# Nanobody variants against a PepSY domain-containing protein

The target was a PepSY domain-containing protein from Alphaproteobacteria.

Target sequence: MVLVLLSLPPARAQQAEVKEAAQSFNCKPTKLEVMKQVTGRMPETLYKVSCATPKDAFVLVQCRNRTCTVIR

Starting nanobody, numbered sequentially rather than by an antibody scheme: QLQLVETGGGLVKPGGSLRLSCVVSGFTVSNHLMAWVRQAPGKELEWVSSIVARFDFIYYEDSVKGRFTISTDNAKNTLYLQMSSLKPEDTAVYYCARGVYFSRSSVGEGGHWGQGTQVTVSS

The predicted pose of the binder on its target:
């Protein structure tokens, strides 16, 4: 079935940038989840990054134009 | 200058309802990570709910799911928390906040919040 799914796994380079963005705000990342993808001419991906420290915390990171920034 | 002003708190009996409002100035509420956090007497801050309206992202702490609803009115640049089925353990000062992340005891570097509004749920 091609429900198409779904969220696609993030590219390896983008995953690294998402983790780096989260780390710059004192989040030690444990899990990345794609929360939303906007396709088209200006694609944009929203990630939820769970943190080991602080405990039970997460940050949101948006990526567009090959740049990932923490939503703040 | 950034300003967040909470209103709508009060005294209510268990099972009752309240709607909190947070009027925001200095930034566009829908473009940011907005949250409600609360602090009960003698307790640490507890994150309640978050919204990034631009992305339709809404998230709730487990104990309030199904009872509380977070929303925004972009024309009024205002964040809301509709609370229903209130319980004594919901008694706290509720703060509207903008932040980087939220956990039971932290809103992260660069967080902004208002003065708070008291909610008291008592028989």
């Amino acid at each position: 079935m091609v429900l198409v799914l779904l969220s696609l796994p993030p590219a390896r380079a983008q995953q690294a940038e998402v983790k780096e963005a989260a780390q710059s705000f004192n989040c030690k990342p444990t899990k990345l989840e794609v929360m939303k993808q906007v396709t088209g001419r200006m694609p944009e991906t929203l990630y939820k990054v769970s943190c080991a420290t602080p405990k039970d915390a997460f940050v949101l990171v948006q990526c567009r134009n090959r740049t990932c920034t923490v939503i703040r | 200058q950034l300003q967040l002003v909470e209103t709508g708190g009060g005294l209510v009996k268990p099972g009752g309802s309240l709607r909190l409002s947070c009027v925001v100035s200095g930034f566009t509420v829908s473009n940011h990570l907005m949250a409600w956090v609360r602090q009960a007497p003698g307790k640490e801050l507890e994150w309640v709910s978050s919204i990034v309206a631009r992305f339709d992202f809404i998230y709730y702490e487990d104990s309030v799911k199904g009872r509380f609803t977070i929303s925004t009115d972009n024309a009024k640049n205002t964040l809301y928390l509709q609370m229903s089925s209130l319980k004594p353990e919901d008694t706290a000062v509720y703060y509207c906040a903008r932040g980087v992340y939220f956990s039971r005891s932290s809103v992260g570097e660069g967080g902004h919040w208002g003065q708070g509004t008291q909610v008291t749920v008592s028989s």

All structures and outcomes were computed predictions, and none was confirmed by experiment.

## CDR2 and CDR3 side chains

Mutating phenylalanine 57 to proline in the binder's CDR2 produced looser predicted binding than the starting design. Phe57 had rested against target Met35, Phe58 and Leu60, whereas the variant could not be placed reliably on the target. Proline probably left this hydrophobic patch uncovered and may also have distorted the backbone. The starting sequence remained the working design.

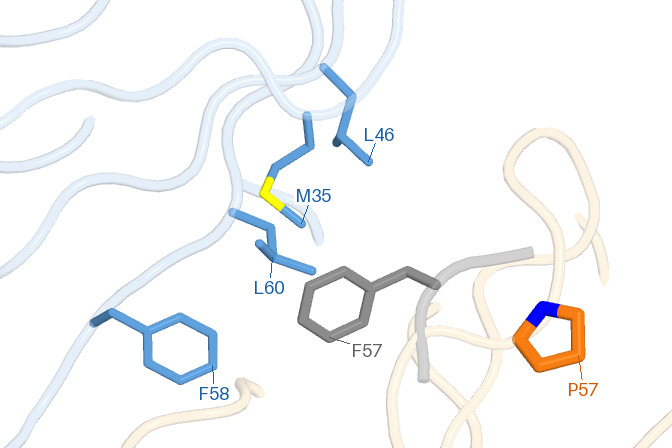
Phenylalanine 57 to proline, with the old side chain in gray, the new one in orange, and target Met35, Leu46, Phe58 and Leu60 in blue. Throughout, dashed lines are the polar contacts of just the one model drawn; the text goes by what most predictions agree on, which may be fewer bonds.

The valine 100 to methionine change in the binder's CDR3 was about neutral for predicted binding. Val100 had no consistent target contact to lose, which may explain the tolerance, although the variant's position on the target was uncertain. Valine was retained.

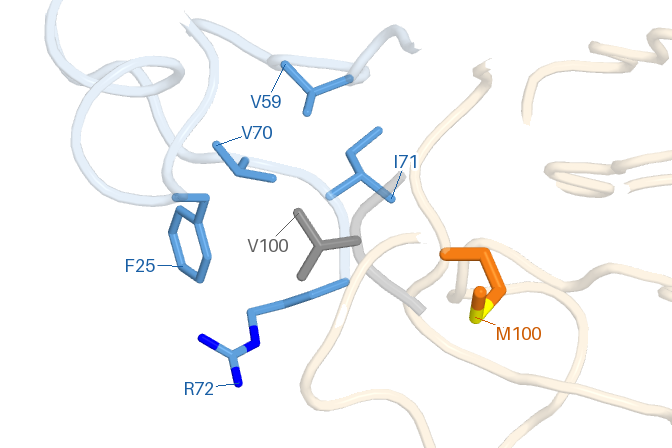
Valine 100 to methionine, overlaid on the earlier pose, with target Phe25, Val59, Val70, Ile71 and Arg72.

Once binder tyrosine 101 was changed to phenylalanine, the nanobody was predicted to bind about as before. Tyr101 had touched target Pro54, Ala57 and Val59. Phe101 lay against target Phe25 and Val59, and binder Val100 gained contact with target Arg72. Removing the hydroxyl apparently exchanged one set of contacts for a comparable one, and the mutation was not kept.

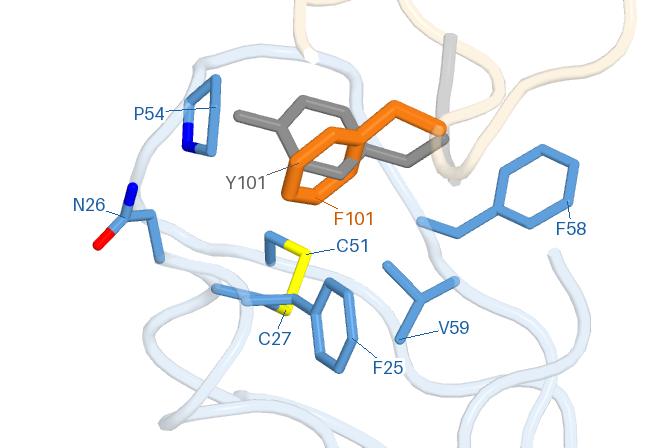
Tyrosine 101 to phenylalanine, with target residues including Phe25, Pro54, Phe58 and Val59.

Mutating valine 52 to isoleucine and serine 103 to arginine in the binder produced predicted binding roughly equivalent to the working design's. Ile52 kept the contact with target Ile71 and added Leu46, while Arg103 kept target Ala57 and added target Asp56. The binder shifted, bringing its Phe55 against target Val38 and letting its Tyr101 hydrogen-bond to the backbone of target Leu60. However, binder Phe57 left target Phe58, and Tyr101 left target Pro54. Gains and losses seemed to cancel, and neither mutation was carried forward.

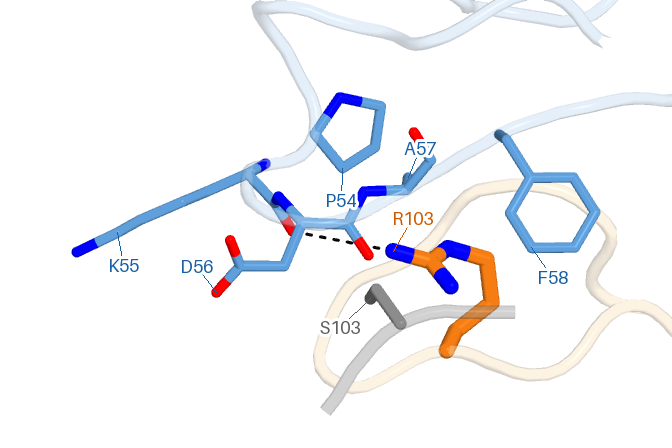
Serine 103 to arginine, with target Pro54, Lys55, Asp56, Ala57 and Phe58.

Changing valine 107 to proline and glycine 110 to asparagine in the binder's CDR3 greatly helped predicted binding. Neither position touched the target consistently, before or after. Elsewhere, binder Leu33 gained a backbone-to-backbone hydrogen bond with target Arg72. Binder Tyr101 left target Pro54, met Val70 and hydrogen-bonded to the backbone of Leu60, and binder Arg54 was no longer near the similarly charged target Arg64.

Introducing proline and replacing glycine both restrict a backbone, so the pair may have steadied CDR3 in a suitable shape, although their separate contributions were unknown. Both mutations entered the working design.

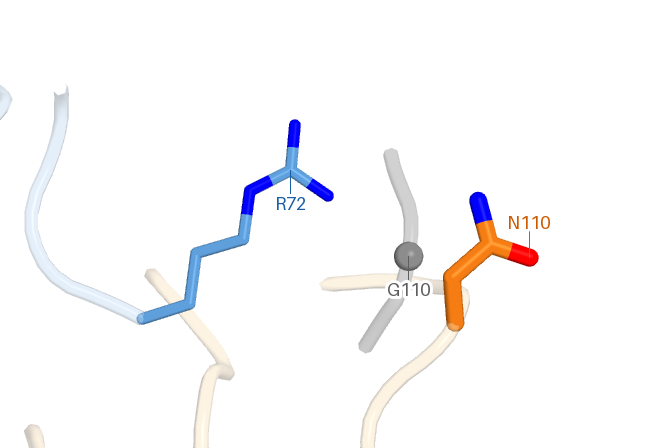
Glycine 110 to asparagine, with target Arg72.

## Around target Leu60, Ile71 and Arg72

With leucine 33 changed to phenylalanine in CDR1, the binder was predicted to hold the target more loosely. Phe33 preserved leucine's packing and backbone hydrogen bond with target Arg72 and also reached Phe58, Leu60 and Ile71. Binder Tyr101, however, lost its contact with target Val70 and its hydrogen bonds to the backbones of Leu60 and Ile71. The ring appeared to gain its contacts at the expense of more useful ones, and leucine stayed.

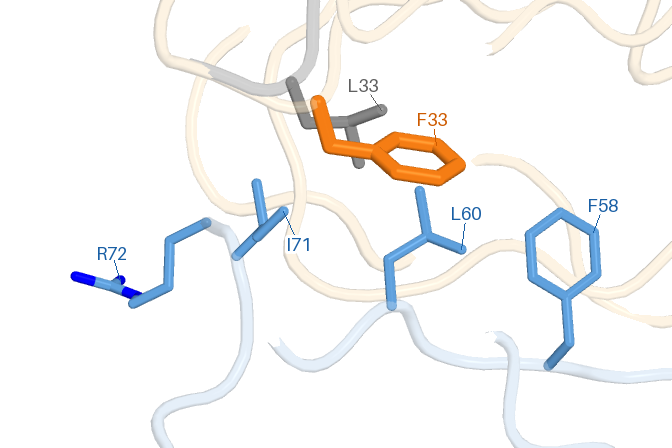
Leucine 33 to phenylalanine, with target Phe58, Leu60, Ile71 and Arg72.

Mutating aspartate 56 to glutamate and glycine 99 to aspartate in the binder produced far looser predicted binding than the working design. Binder Asp56 had formed a salt bridge with target Lys36, and Gly99 had only grazed target Arg72. No dependable arrangement of the complex emerged. Glutamate preserved the charge at position 56, so the new side chain at 99 was a plausible cause, but this variant could not separate the two. Both were discarded.

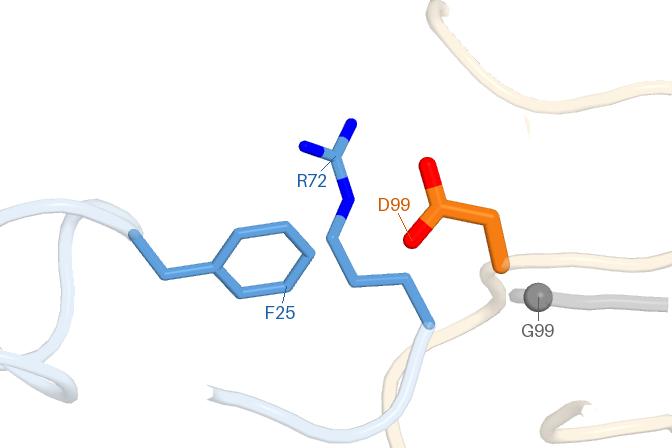
Glycine 99 to aspartate, with target Phe25 and Arg72.

The combined change of binder leucine 33 to glycine and valine 52 to threonine severely hurt predicted binding. Leu33 had engaged target Arg72 through packing and a backbone hydrogen bond, and Val52 had lain against target Ile71. The variant had no well-defined binding mode. Removing one nonpolar side chain and making another more polar probably weakened the hold on these neighbouring target residues, and the pair was dropped.

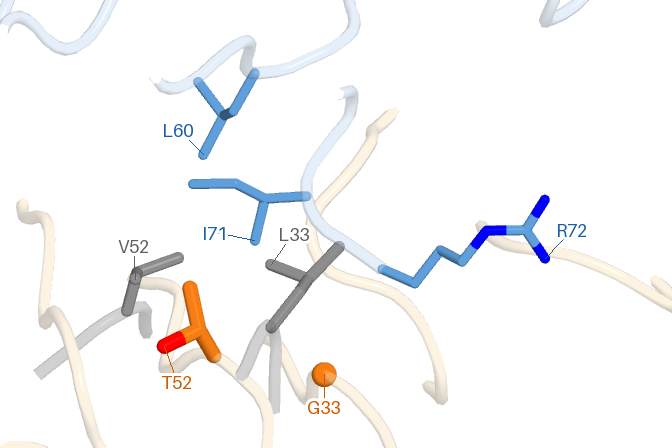
Leucine 33 to glycine and valine 52 to threonine, with target Leu60, Ile71 and Arg72.

Once binder leucine 33 was changed to glutamine, the nanobody was expected to bind more loosely. Gln33 touched target Leu60 but gave up both interactions with Arg72. Binder Tyr101 lost target Phe25 and its hydrogen bond to Leu60, and the salt bridge from binder Asp56 to target Lys36 disappeared. New contacts from binder Arg98 to target Arg72 and binder Val100 to target Phe25 apparently did not compensate. Leucine was retained.

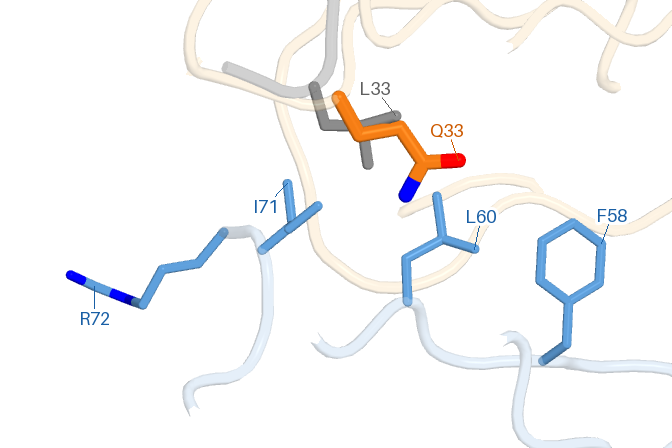
Leucine 33 to glutamine, with target Phe58, Leu60, Ile71 and Arg72.

Mutating glycine 99 to threonine and serine 106 to threonine in the binder produced much looser modelled binding than the working design. Thr99 brushed target Ile71 as well as Arg72, and position 106 still made no stable contact. Elsewhere, binder Leu33 lost its hydrogen bond and packing with target Arg72, binder Tyr101 traded target Phe25 for Pro54, and binder Arg54 again approached target Arg64. This suggested an indirect change in how the loops were seated. Neither mutation was kept.

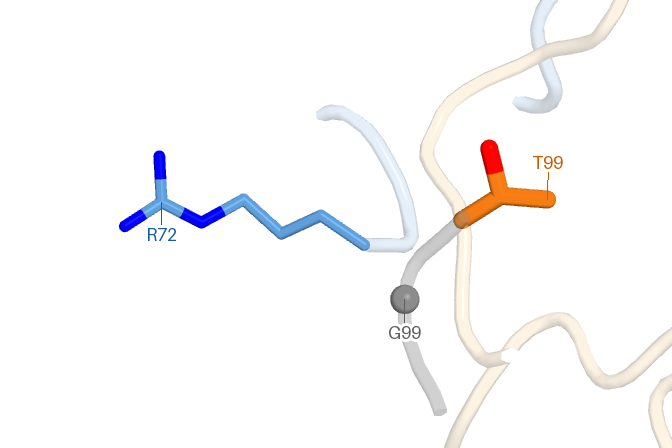
Glycine 99 to threonine, with target Arg72.

## The CDR2 tip and the CDR3 loop

Changing binder phenylalanine 55 to aspartate and glycine 99 to glutamate sharply reduced predicted binding. Phe55 had nestled among target Lys36, Glu44, Leu46, Gln62 and Ile71, while Gly99 had scarcely reached target Arg72. The new complex could not be modelled with confidence. Aspartate removed the ring and could have been repelled by Glu44, but either mutation might have caused the loss, and both were set aside.

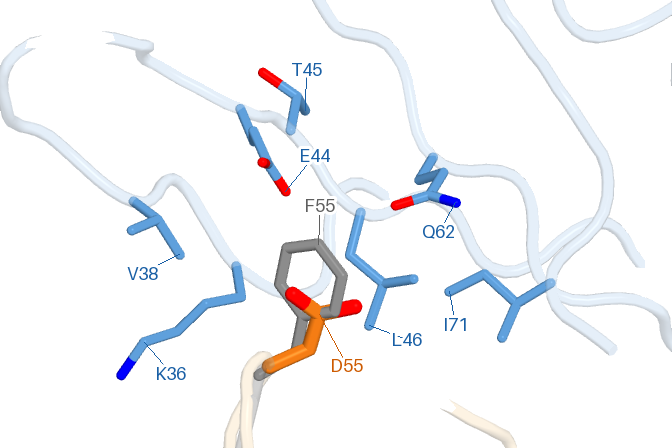
Phenylalanine 55 to aspartate, overlaid on the earlier pose, with target residues including Lys36, Glu44, Leu46, Gln62 and Ile71.

With phenylalanine 55 alone changed to serine, the binder was predicted to bind far more loosely. Again, no reliable placement was found. Serine was probably too small to span the target surface from Lys36 to Ile71 as the ring had, so losing the ring appeared costly even without an added charge. The working design was unchanged.

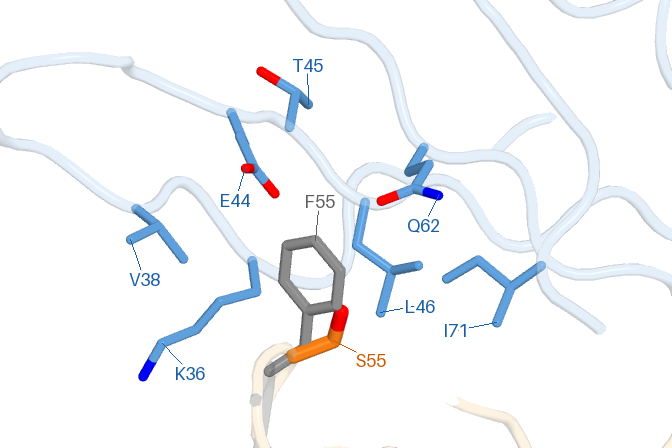
Phenylalanine 55 to serine, overlaid on the earlier pose, with target residues including Lys36, Val38, Leu46, Gln62 and Ile71.

Mutating serine 103 to valine and serine 105 to tryptophan in the binder produced looser predicted binding than the working design. Ser103 had sat against target Ala57, whereas Val103 only skimmed target Asp56 and Ala57. Position 105 had no lasting contact with either side chain. The added hydrophobic bulk thus found little to cover, though these small differences did not clearly explain the loss. Both serines stayed.

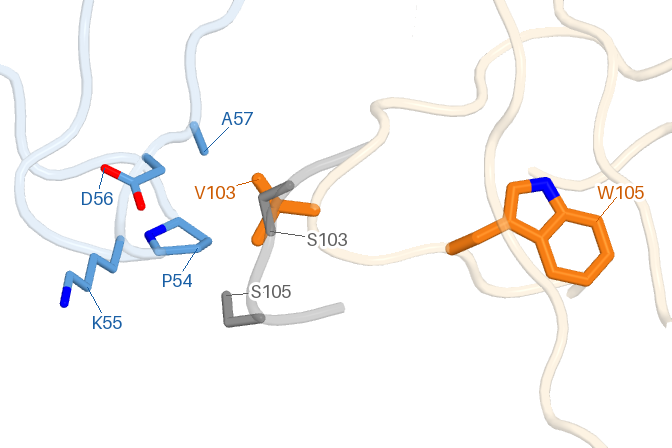
Serine 103 to valine and serine 105 to tryptophan, with target Pro54, Lys55, Asp56 and Ala57.

The paired change of binder phenylalanine 55 to lysine and serine 105 to aspartate greatly hurt predicted binding. Ser105 had made no regular contact, and the variant's orientation on the target was unresolved. A flexible, positive lysine was probably a poor substitute for a ring beside target Lys36, Leu46 and Ile71, even with Glu44 nearby. An effect of binder Asp105 could not be excluded, and the variant was not adopted.

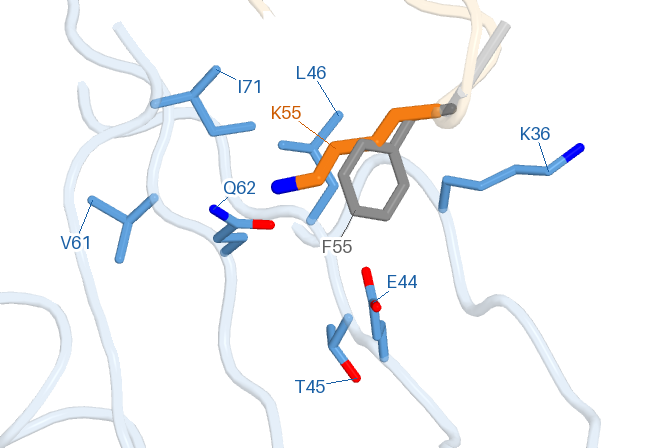
Phenylalanine 55 to lysine, overlaid on the earlier pose, with target residues including Lys36, Glu44, Leu46, Gln62 and Ile71.

Once binder glycine 99 was changed to serine, the nanobody was expected to bind much more loosely. Like glycine, Ser99 made only marginal contact with target Arg72. Yet binder Leu33 lost both interactions with Arg72, binder Tyr101 moved from target Phe25 to Pro54, and binder Arg54 neared target Arg64, as in the Thr99 variant. Since even a small side chain did this alone, the position probably required glycine's minimal size or backbone freedom. Glycine was retained.

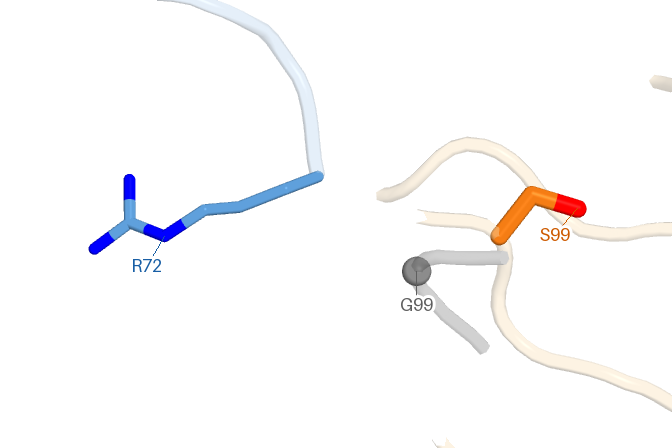
Glycine 99 to serine, with target Arg72.

Mutating phenylalanine 55 to tyrosine in the binder produced far tighter predicted binding than the working design. Tyr55 kept the ring's contacts with target Lys36, Glu44, Leu46, Gln62 and Ile71, reached Val38, and hydrogen-bonded to Glu44 and Gln62. The hydroxyl apparently satisfied the polar rim of this patch while the ring covered its nonpolar part. This seemed to outweigh the costs: binder Arg54 lost its own hydrogen bond to Gln62 and lay near target Arg64, and binder Leu33 lost its packing with target Arg72. The mutation was adopted.

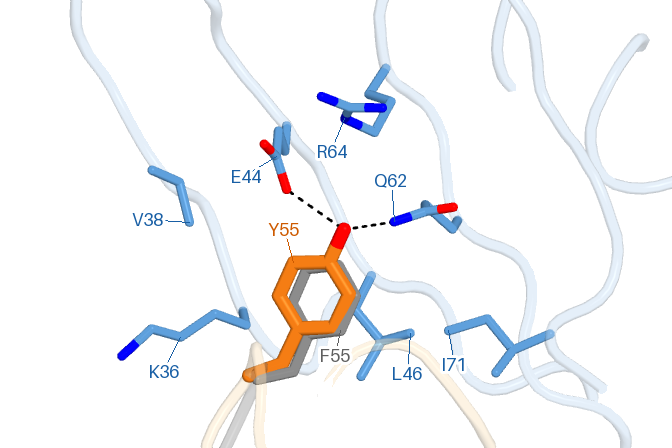
Phenylalanine 55 to tyrosine, with target Lys36, Val38, Glu44, Leu46, Gln62, Arg64 and Ile71.

## The whole interface

The best design combined phenylalanine 55 to tyrosine, valine 107 to proline and glycine 110 to asparagine. Its interface was modelled with confidence, and its predicted binding was far stronger than the starting nanobody's.

Final sequence: QLQLVETGGGLVKPGGSLRLSCVVSGFTVSNHLMAWVRQAPGKELEWVSSIVARYDFIYYEDSVKGRFTISTDNAKNTLYLQMSSLKPEDTAVYYCARGVYFSRSSPGENGHWGQGTQVTVSS

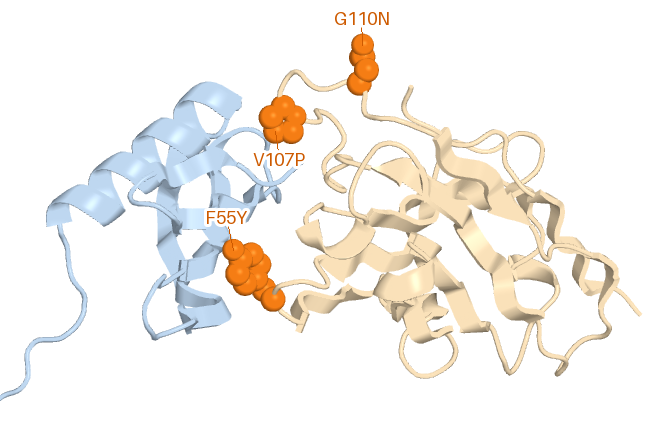
The final complex, with the target in pale blue, the binder in pale orange and the side chains that differ from the start as orange spheres.

The predictions favored an interface carried by aromatic binder residues. Position 55 did best with tyrosine, which covered target Leu46 and Ile71 while hydrogen-bonding to Glu44 and Gln62. Binder Phe57 covered target Met35, Leu46 and Leu60, flanked by binder Val52 on target Ile71 and binder Tyr59 on target Phe58. Binder Tyr101 lay among target Phe25, Phe58, Val59 and Val70 and bonded to the backbones of Leu60 and Ile71, although phenylalanine had served about as well in the starting design.

Target Arg72 was held by hydrogen bonds from binder His32 and Leu33 to its backbone. Here the predictions favored a medium-sized aliphatic leucine at binder position 33 and glycine at 99, supported indirectly by the Pro107 and Asn110 pair. They disfavored proline at 57, variants with small or charged residues at 55, aromatic or polar replacements at 33, every variant with a side chain at 99, and hydrophobic bulk added at 103 and 105 together.